# Shaping a minibinder against a bacterial ABM domain

The target is a bacterial protein containing an ABM domain. The site combines a helical stretch with neighbouring loops and strands, offering hydrophobic patches among charged and polar side chains.

Target sequence: MAIIVFSKITITKGFQTWKEMVYEADGKLEEHGIKFIFAGTQKDDPTKLHVIMQFPSMDALEAFKGDEELTKKRIQAGAVVETMEMTPMSDDYLTNYPEPHIRH

The starting binder, a helical protein of 77 residues: SRERLEELIAEFEALAAEFEKDPDEEIAERLMDLYAEIYIEAIENGLEEEVSELLREAARFLVRAIKAVFAQKRANQ

Predicted structure:
Amino acid sequence: MAIIVFSKITITKGFQTWKEMVYEADGKLEEHGIKFIFAGTQKDDPTKLHVIMQFPSMDALEAFKGDEELTKKRIQAGAVVETMEMTPMSDDYLTNYPEPHIRH
Amino acid sequence: SRERLEELIAEFEALAAEFEKDPDEEIAERLMDLYAEIYIEAIENGLEEEVSELLREAARFLVRAIKAVFAQKRANQ
Repeated sequence: MAIIVFSKITITKGFQTWKEMVYEADGKLEEHGIKFIFAGTQKDDPTKLHVIMQFPSMDALEAFKGDEELTKKRIQAGAVVETMEMTPMSDDYLTNYPEPHIRH
Repeated sequence: SRERLEELIAEFEALAAEFEKDPDEEIAERLMDLYAEIYIEAIENGLEEEVSELLREAARFLVRAIKAVFAQKRANQ
């Protein structure tokens, strides 16, 4: 069952550096089946990164959290791991980006 | 190694004390790099649990340091 997770984390080297890390890690993200729905920094605080990710299963979420090599890449890109907050979301959601969803 | 980890921690603490006396963007950037080196060294030596509280404290310091640097930049514009 797919899982939507909102996460928030402090980044210390700017959003461009974080995005470059994501592009370089694309193969690892694909291995975990991770899809980015959204990633962006707060307008009033560019050190606060908000990410909405979809994981194909709880096992995939756990594998992501336990992937030491990906964790090292995120830290090197400026992520302050101890500030990370993850909020699993309900299956019942609404969006019209990138494609509209039919309400359930 | 444990020895390398202890050296990195000592360097972080010394630079953090320097930052408190004279907030500076270059020092904050080095503190961020040292945080990364400490964390990675701990992962590679299986010492994450031993330094977990120190990493938490370092993270809190980094958040404050970054906010102080951004406040300085806004005041100078």

All structures and effects described here are predicted by models, and none has been checked by experiment. Each step makes one or more swaps in the binder and is compared with the current lead, the best design up to that point.

## The binder's second helix and the target's helical face

What happens when the starting binder takes Y35I, I43R and F70N? The swaps are predicted to diminish binding sharply. In the starting design, Y35 hydrogen-bonds to target E82 and the backbone of V81, I43 rests against target E68 and K72, and F70 covers target P46. Isoleucine cannot make those hydrogen bonds, but the variant has no reliable placement, so the responsible swap is unknown.

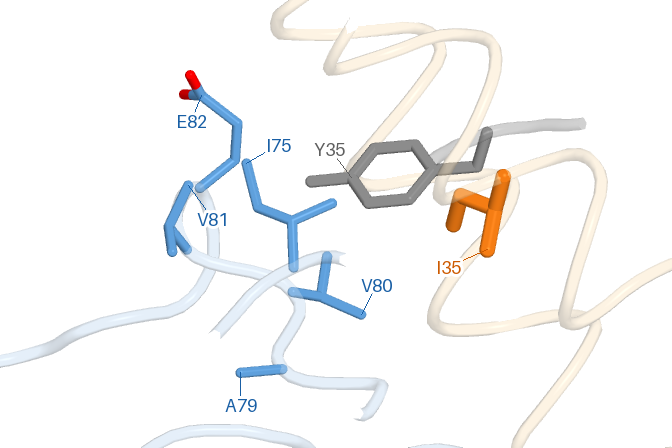
Y35I near target V80, V81 and E82, with the old side chain gray, the new one orange and target residues blue. Dashes in these pictures mark polar contacts in a single prediction; the description keeps to bonds found in a majority of the models.

How do I43W and F70K fare, with Y35 left alone? They bring a large predicted loss, again without a dependable model of the complex. Tryptophan may crowd target E68 and K72, while lysine puts a charge where a ring met target P46. Either could matter.

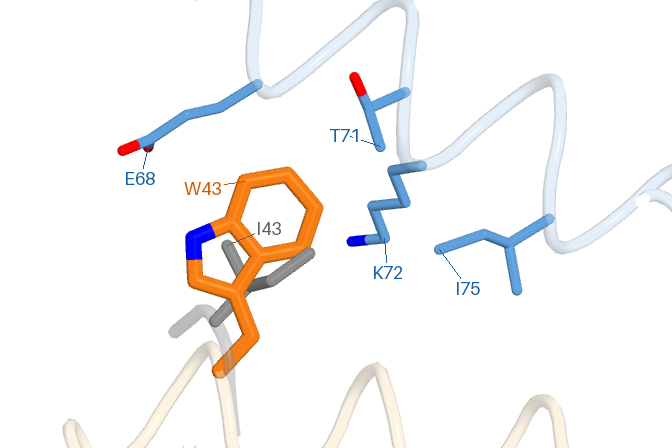
I43W beside target E68, T71, K72 and I75.

What about M32N with E44D? This pair is predicted to boost binding and becomes the current lead. Where M32 only leaned on target T12, N32 hydrogen-bonds to its side chain and backbone, and D44 retains the salt bridge to target K72. On the third helix, L62 and V63 now meet target T12 and T10, although Y35 loses its backbone bond. An amide plausibly suits this polar loop, but neither swap is tested alone.

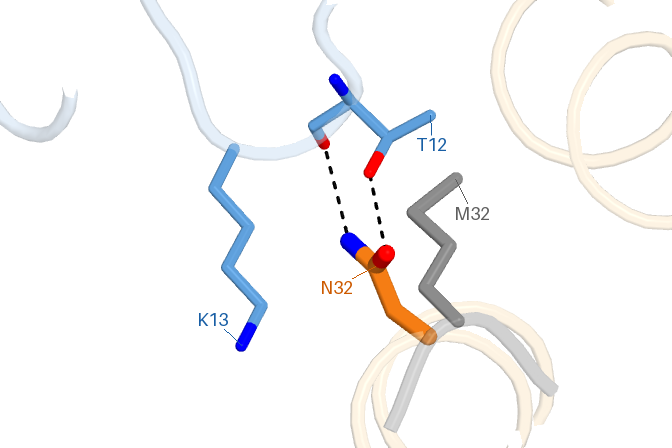
M32N beside target T12 and K13.

Where do I40E and K67G take the design? They are expected to reduce affinity greatly. E40 stays against target K72 and adds a hydrogen bond to Q76, but glycine gives up the salt bridge from K67 to target D45, and may loosen its helix. N32 also loses its backbone bond. A new hydrogen bond does not guarantee a better interface.

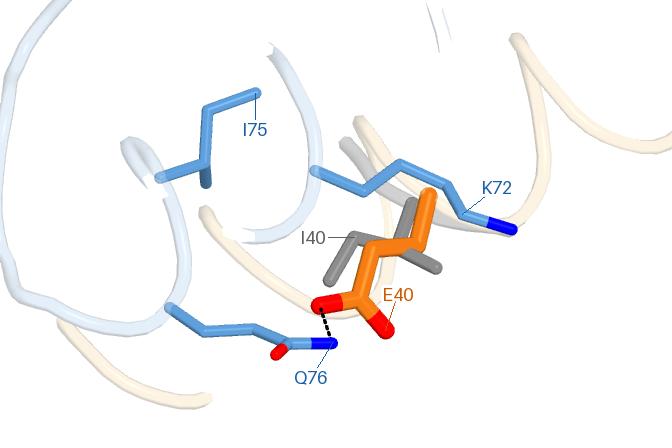
I40E among target K72, I75 and Q76.

What follows from A36V and I43T? The combination is predicted to be harmful. V36 extends alanine's contact with target I75 to include Q76, but T43 leaves target E68 and only grazes K72. The salt bridge from binder D33 to target K13 also goes. Lost coverage at 43 may outweigh anything valine adds.

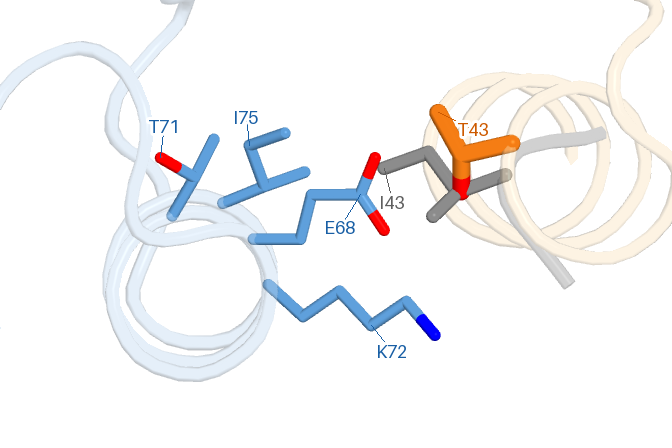
I43T facing target E68, T71, K72 and I75.

Suppose the swaps are A36G, A59I and R74D? The result is a large predicted loss, with no trustworthy arrangement of the two chains. Glycine removes the methyl group that met target I75, isoleucine adds bulk near target V80 and E82, and aspartate brings a like charge toward the target's D44. These possible causes cannot be separated.

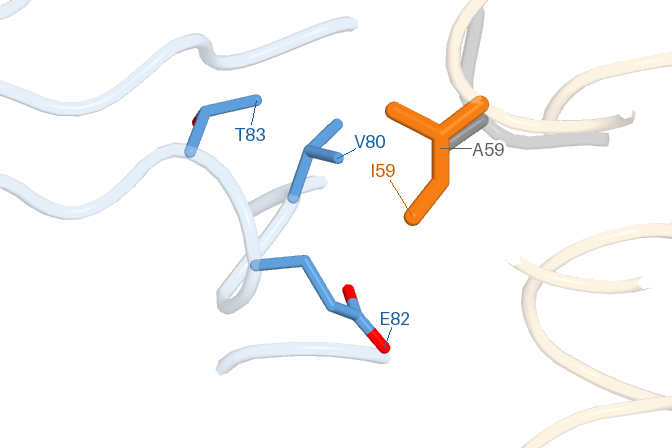
A59I near target V80, E82 and T83.

And I43V, D44L and L55I together? They are predicted to be very harmful, and the binder cannot be placed with confidence. Valine shortens the side chain that met target E68 and K72, and leucine cannot replace binder D44's salt bridge to K72. L55 had only brushed target E82, so the other swaps are the likelier suspects.

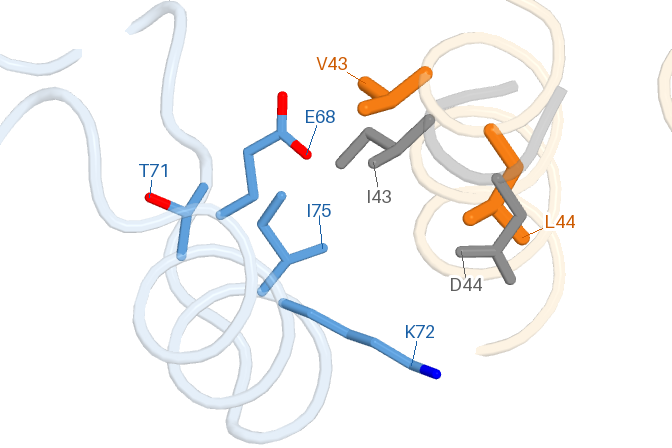
I43V and D44L opposite target E68, T71, K72 and I75.

What does A36I do alone? It is expected to enhance affinity and is carried forward. Alanine met only target I75, whereas isoleucine reaches Q76 too, and binder I40 now joins it against I75. The gain comes despite losing D33's salt bridge to target K13, suggesting that filling this hydrophobic patch matters more. Valine made similar contacts, but its effect was mixed with that of I43T.

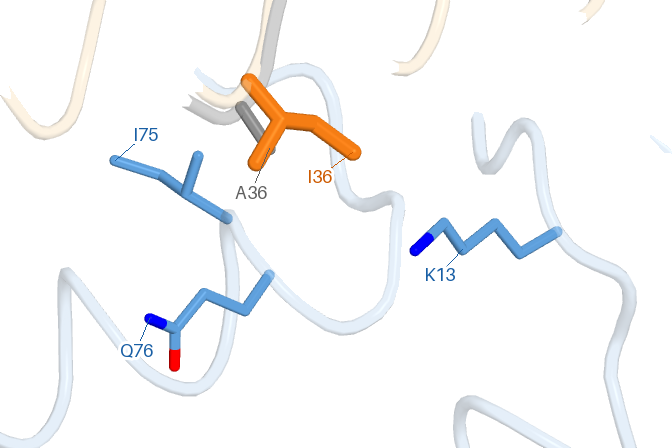
A36I near target K13, I75 and Q76.

How does the current lead respond to Y39R, L54D and K73R? The answer is a predicted gain, and all three are kept. R39 preserves tyrosine's contacts with target I75, V81 and E82 while turning the hydrogen bond to E82 into a salt bridge. Its long stem and charged tip seem to suit this mixed surface. Positions 54 and 73 make no lasting target contact, though they could contribute indirectly.

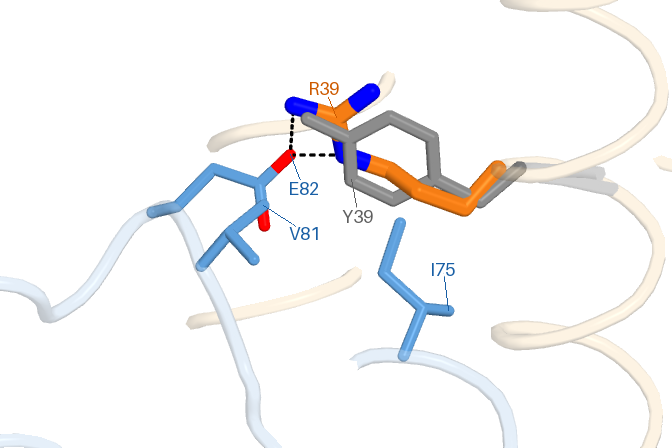
Y39R alongside target I75, V81 and E82.

What comes of I36H with I40H? These swaps are predicted to diminish binding severely. Both histidines touch target I75, and they hydrogen-bond to the target backbone, H36 at I75 and H40 at K72. The contacts alone do not explain the loss. Perhaps partly burying polar rings costs more than those bonds repay.

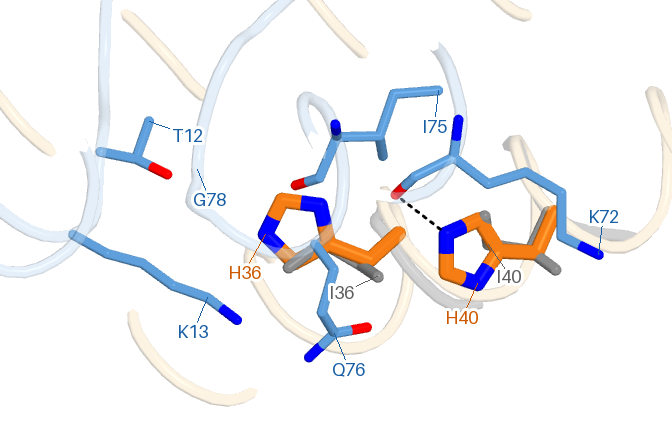
I36H and I40H near target K72, I75, Q76 and G78.

What is the effect of R39L, I43K and L55Q? Together they are expected to reduce affinity. K43 forms a salt bridge with target E68, but L39 keeps only target I75, giving up V81 and the salt bridge to E82. Q55, like leucine, hardly reaches E82. The new charge pair seems not to cover what is lost.

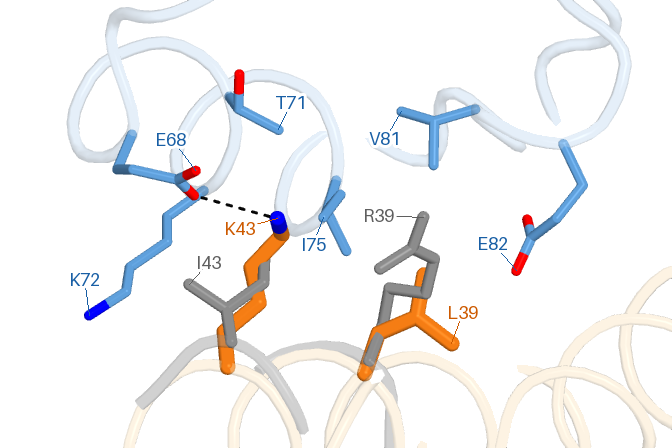
I43K and R39L across from target E68, K72, I75, V81 and E82.

What if R39L comes with I40L and I66V? The predicted loss is large, and no credible bound position emerges. Leucine at 39 again cannot pair with target E82, while the other swaps reshape side chains that met target K72, I75 and T12. Chemically mild swaps need not be safe in combination.

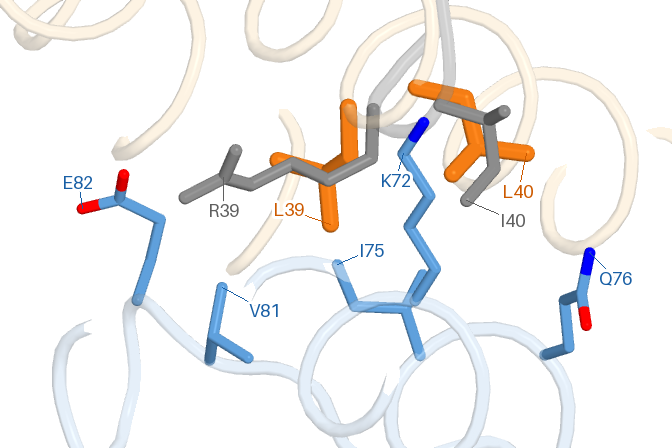
R39L and I40L near target K72, I75, Q76, V81 and E82.

## The third helix and the target's loops

How do L55S, F70V and R74K work out? They are predicted to be helpful and enter the current lead. S55 hydrogen-bonds to target E82, which leucine merely skimmed. V70 sits against target P46, whereas F70 had come to lie against T47, and K74 drops arginine's faint contact with the target's D44. The serine bond is an appealing explanation, but the credit belongs to the set.

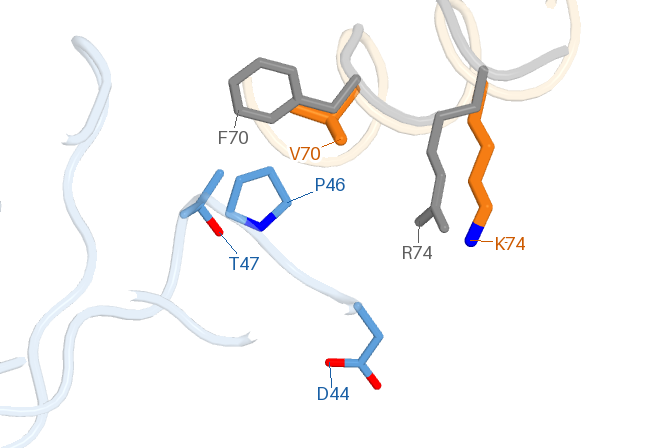
F70V and R74K near target D44, P46 and T47.

What happens with asparagine at three positions, I40N, S55N and R56N? The step is predicted to diminish binding. N40 keeps target K72 but loses Q76, and N55 fails to retain serine's hydrogen bond to target E82. Position 56 stays marginal. Reduced packing and the missing bond could both contribute.

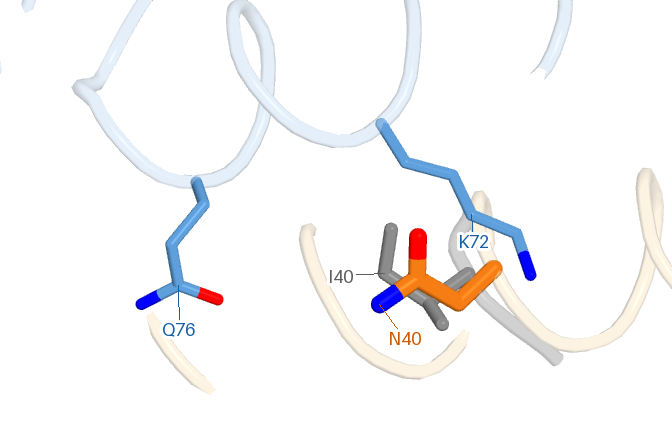
I40N next to target K72 and Q76.

## Target T12, E82 and the rim of the interface

What do N32M, R39Y and S55L, all starting residues, do in this setting? They are expected to reduce affinity substantially. M32 lies against target T12 and K13 without asparagine's hydrogen bond. Y39 touches target I75, V81 and E82 but makes no salt bridge, and L55 cannot hydrogen-bond to E82. This supports the value of these polar contacts as a group, without ranking them.

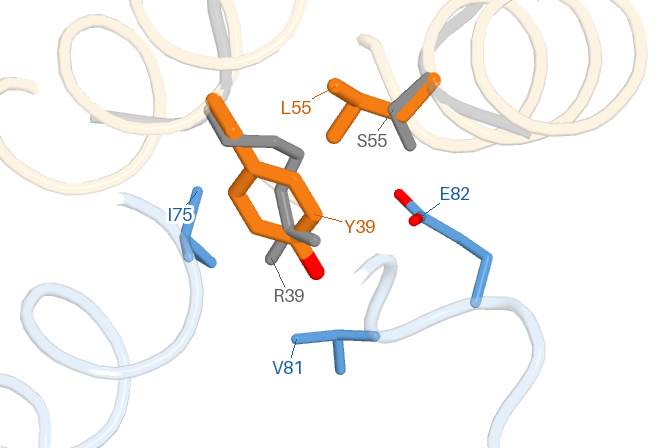
R39Y and S55L near target I75, V81 and E82.

How much does I66L matter by itself? It is predicted to be harmful. Leucine keeps isoleucine's contact with target T12 and adds T47, but the neighbouring binder K67 loses its salt bridge to target D45. Different branching may shift how this helix sits against the loop.

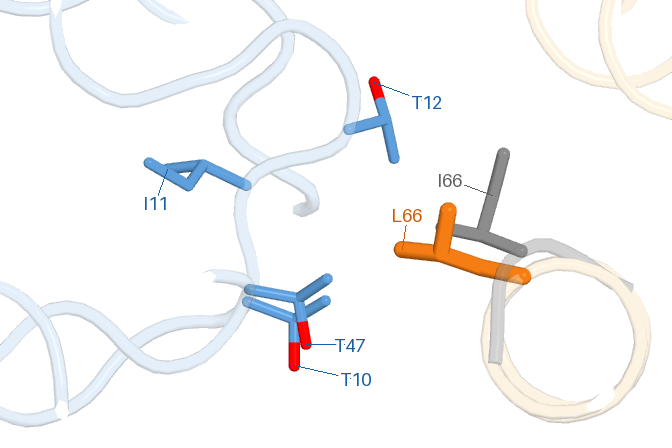
I66L among target T10, I11, T12 and T47.

What does N45S change? It is predicted to be harmless, with no clear gain, and the current lead stays. Neither asparagine nor serine at this second-helix position holds a contact with the target. Binder N32 regains its backbone bond to target T12, to no evident benefit.

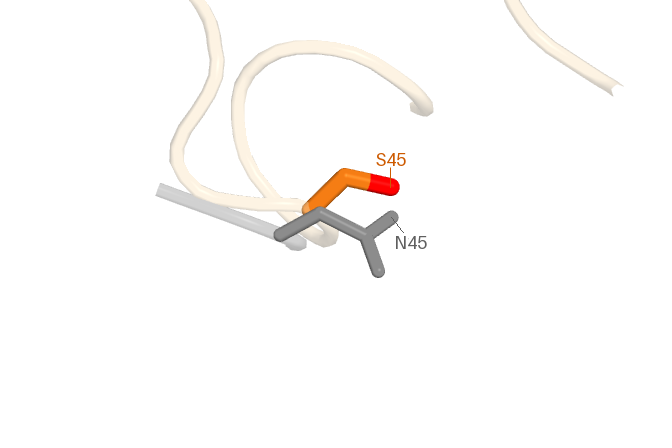
N45S, with no target residue close enough to be drawn.

## The interface as a whole

The best design carries M32N, A36I, Y39R, E44D, L54D, L55S, F70V, K73R and R74K. Its modelled interface is confident, and it shows a large predicted gain over the start.

Its sequence: SRERLEELIAEFEALAAEFEKDPDEEIAERLNDLYIEIRIEAIDNGLEEEVSEDSREAARFLVRAIKAVVAQRKANQ

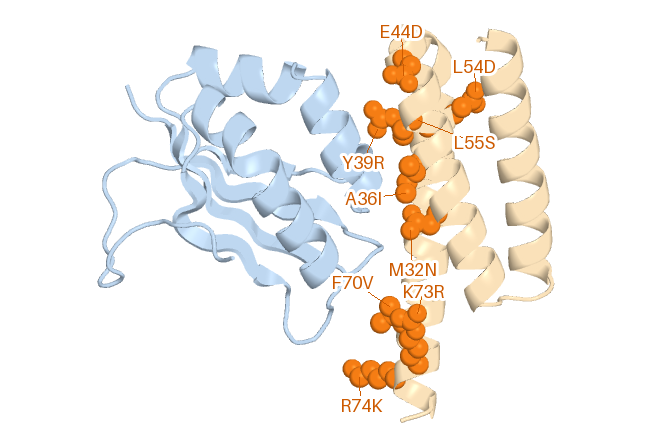
The final complex, with the target pale blue, the binder pale orange and side chains that differ from the start as orange spheres.

The predictions favor a hydrophobic strip of binder I36, I40 and I43 against target I75, Q76, K72 and E68. Isoleucine at 36 has the most direct support. Every replacement at 40 or 43 accompanied a predicted loss, though always alongside other swaps. On the third helix, L62, V63 and I66 cover target T10 and T12, and V70 meets P46, with isoleucine preferred to leucine at 66.

Around this packing, the predictions favor matched polar partners. Target E82 takes hydrogen bonds from binder Y35 and S55 and a salt bridge from R39. Binder N32 hydrogen-bonds to target T12, binder D44 pairs with target K72, and binder K67 pairs with target D45.

The patterns to avoid are polar replacements in the hydrophobic strip, glycine at contact positions, and swaps that strip partners from target E82 or D45. Extra contacts alone are a poor guide: on this target, several designs gain a hydrogen bond or salt bridge and are still predicted to bind less well.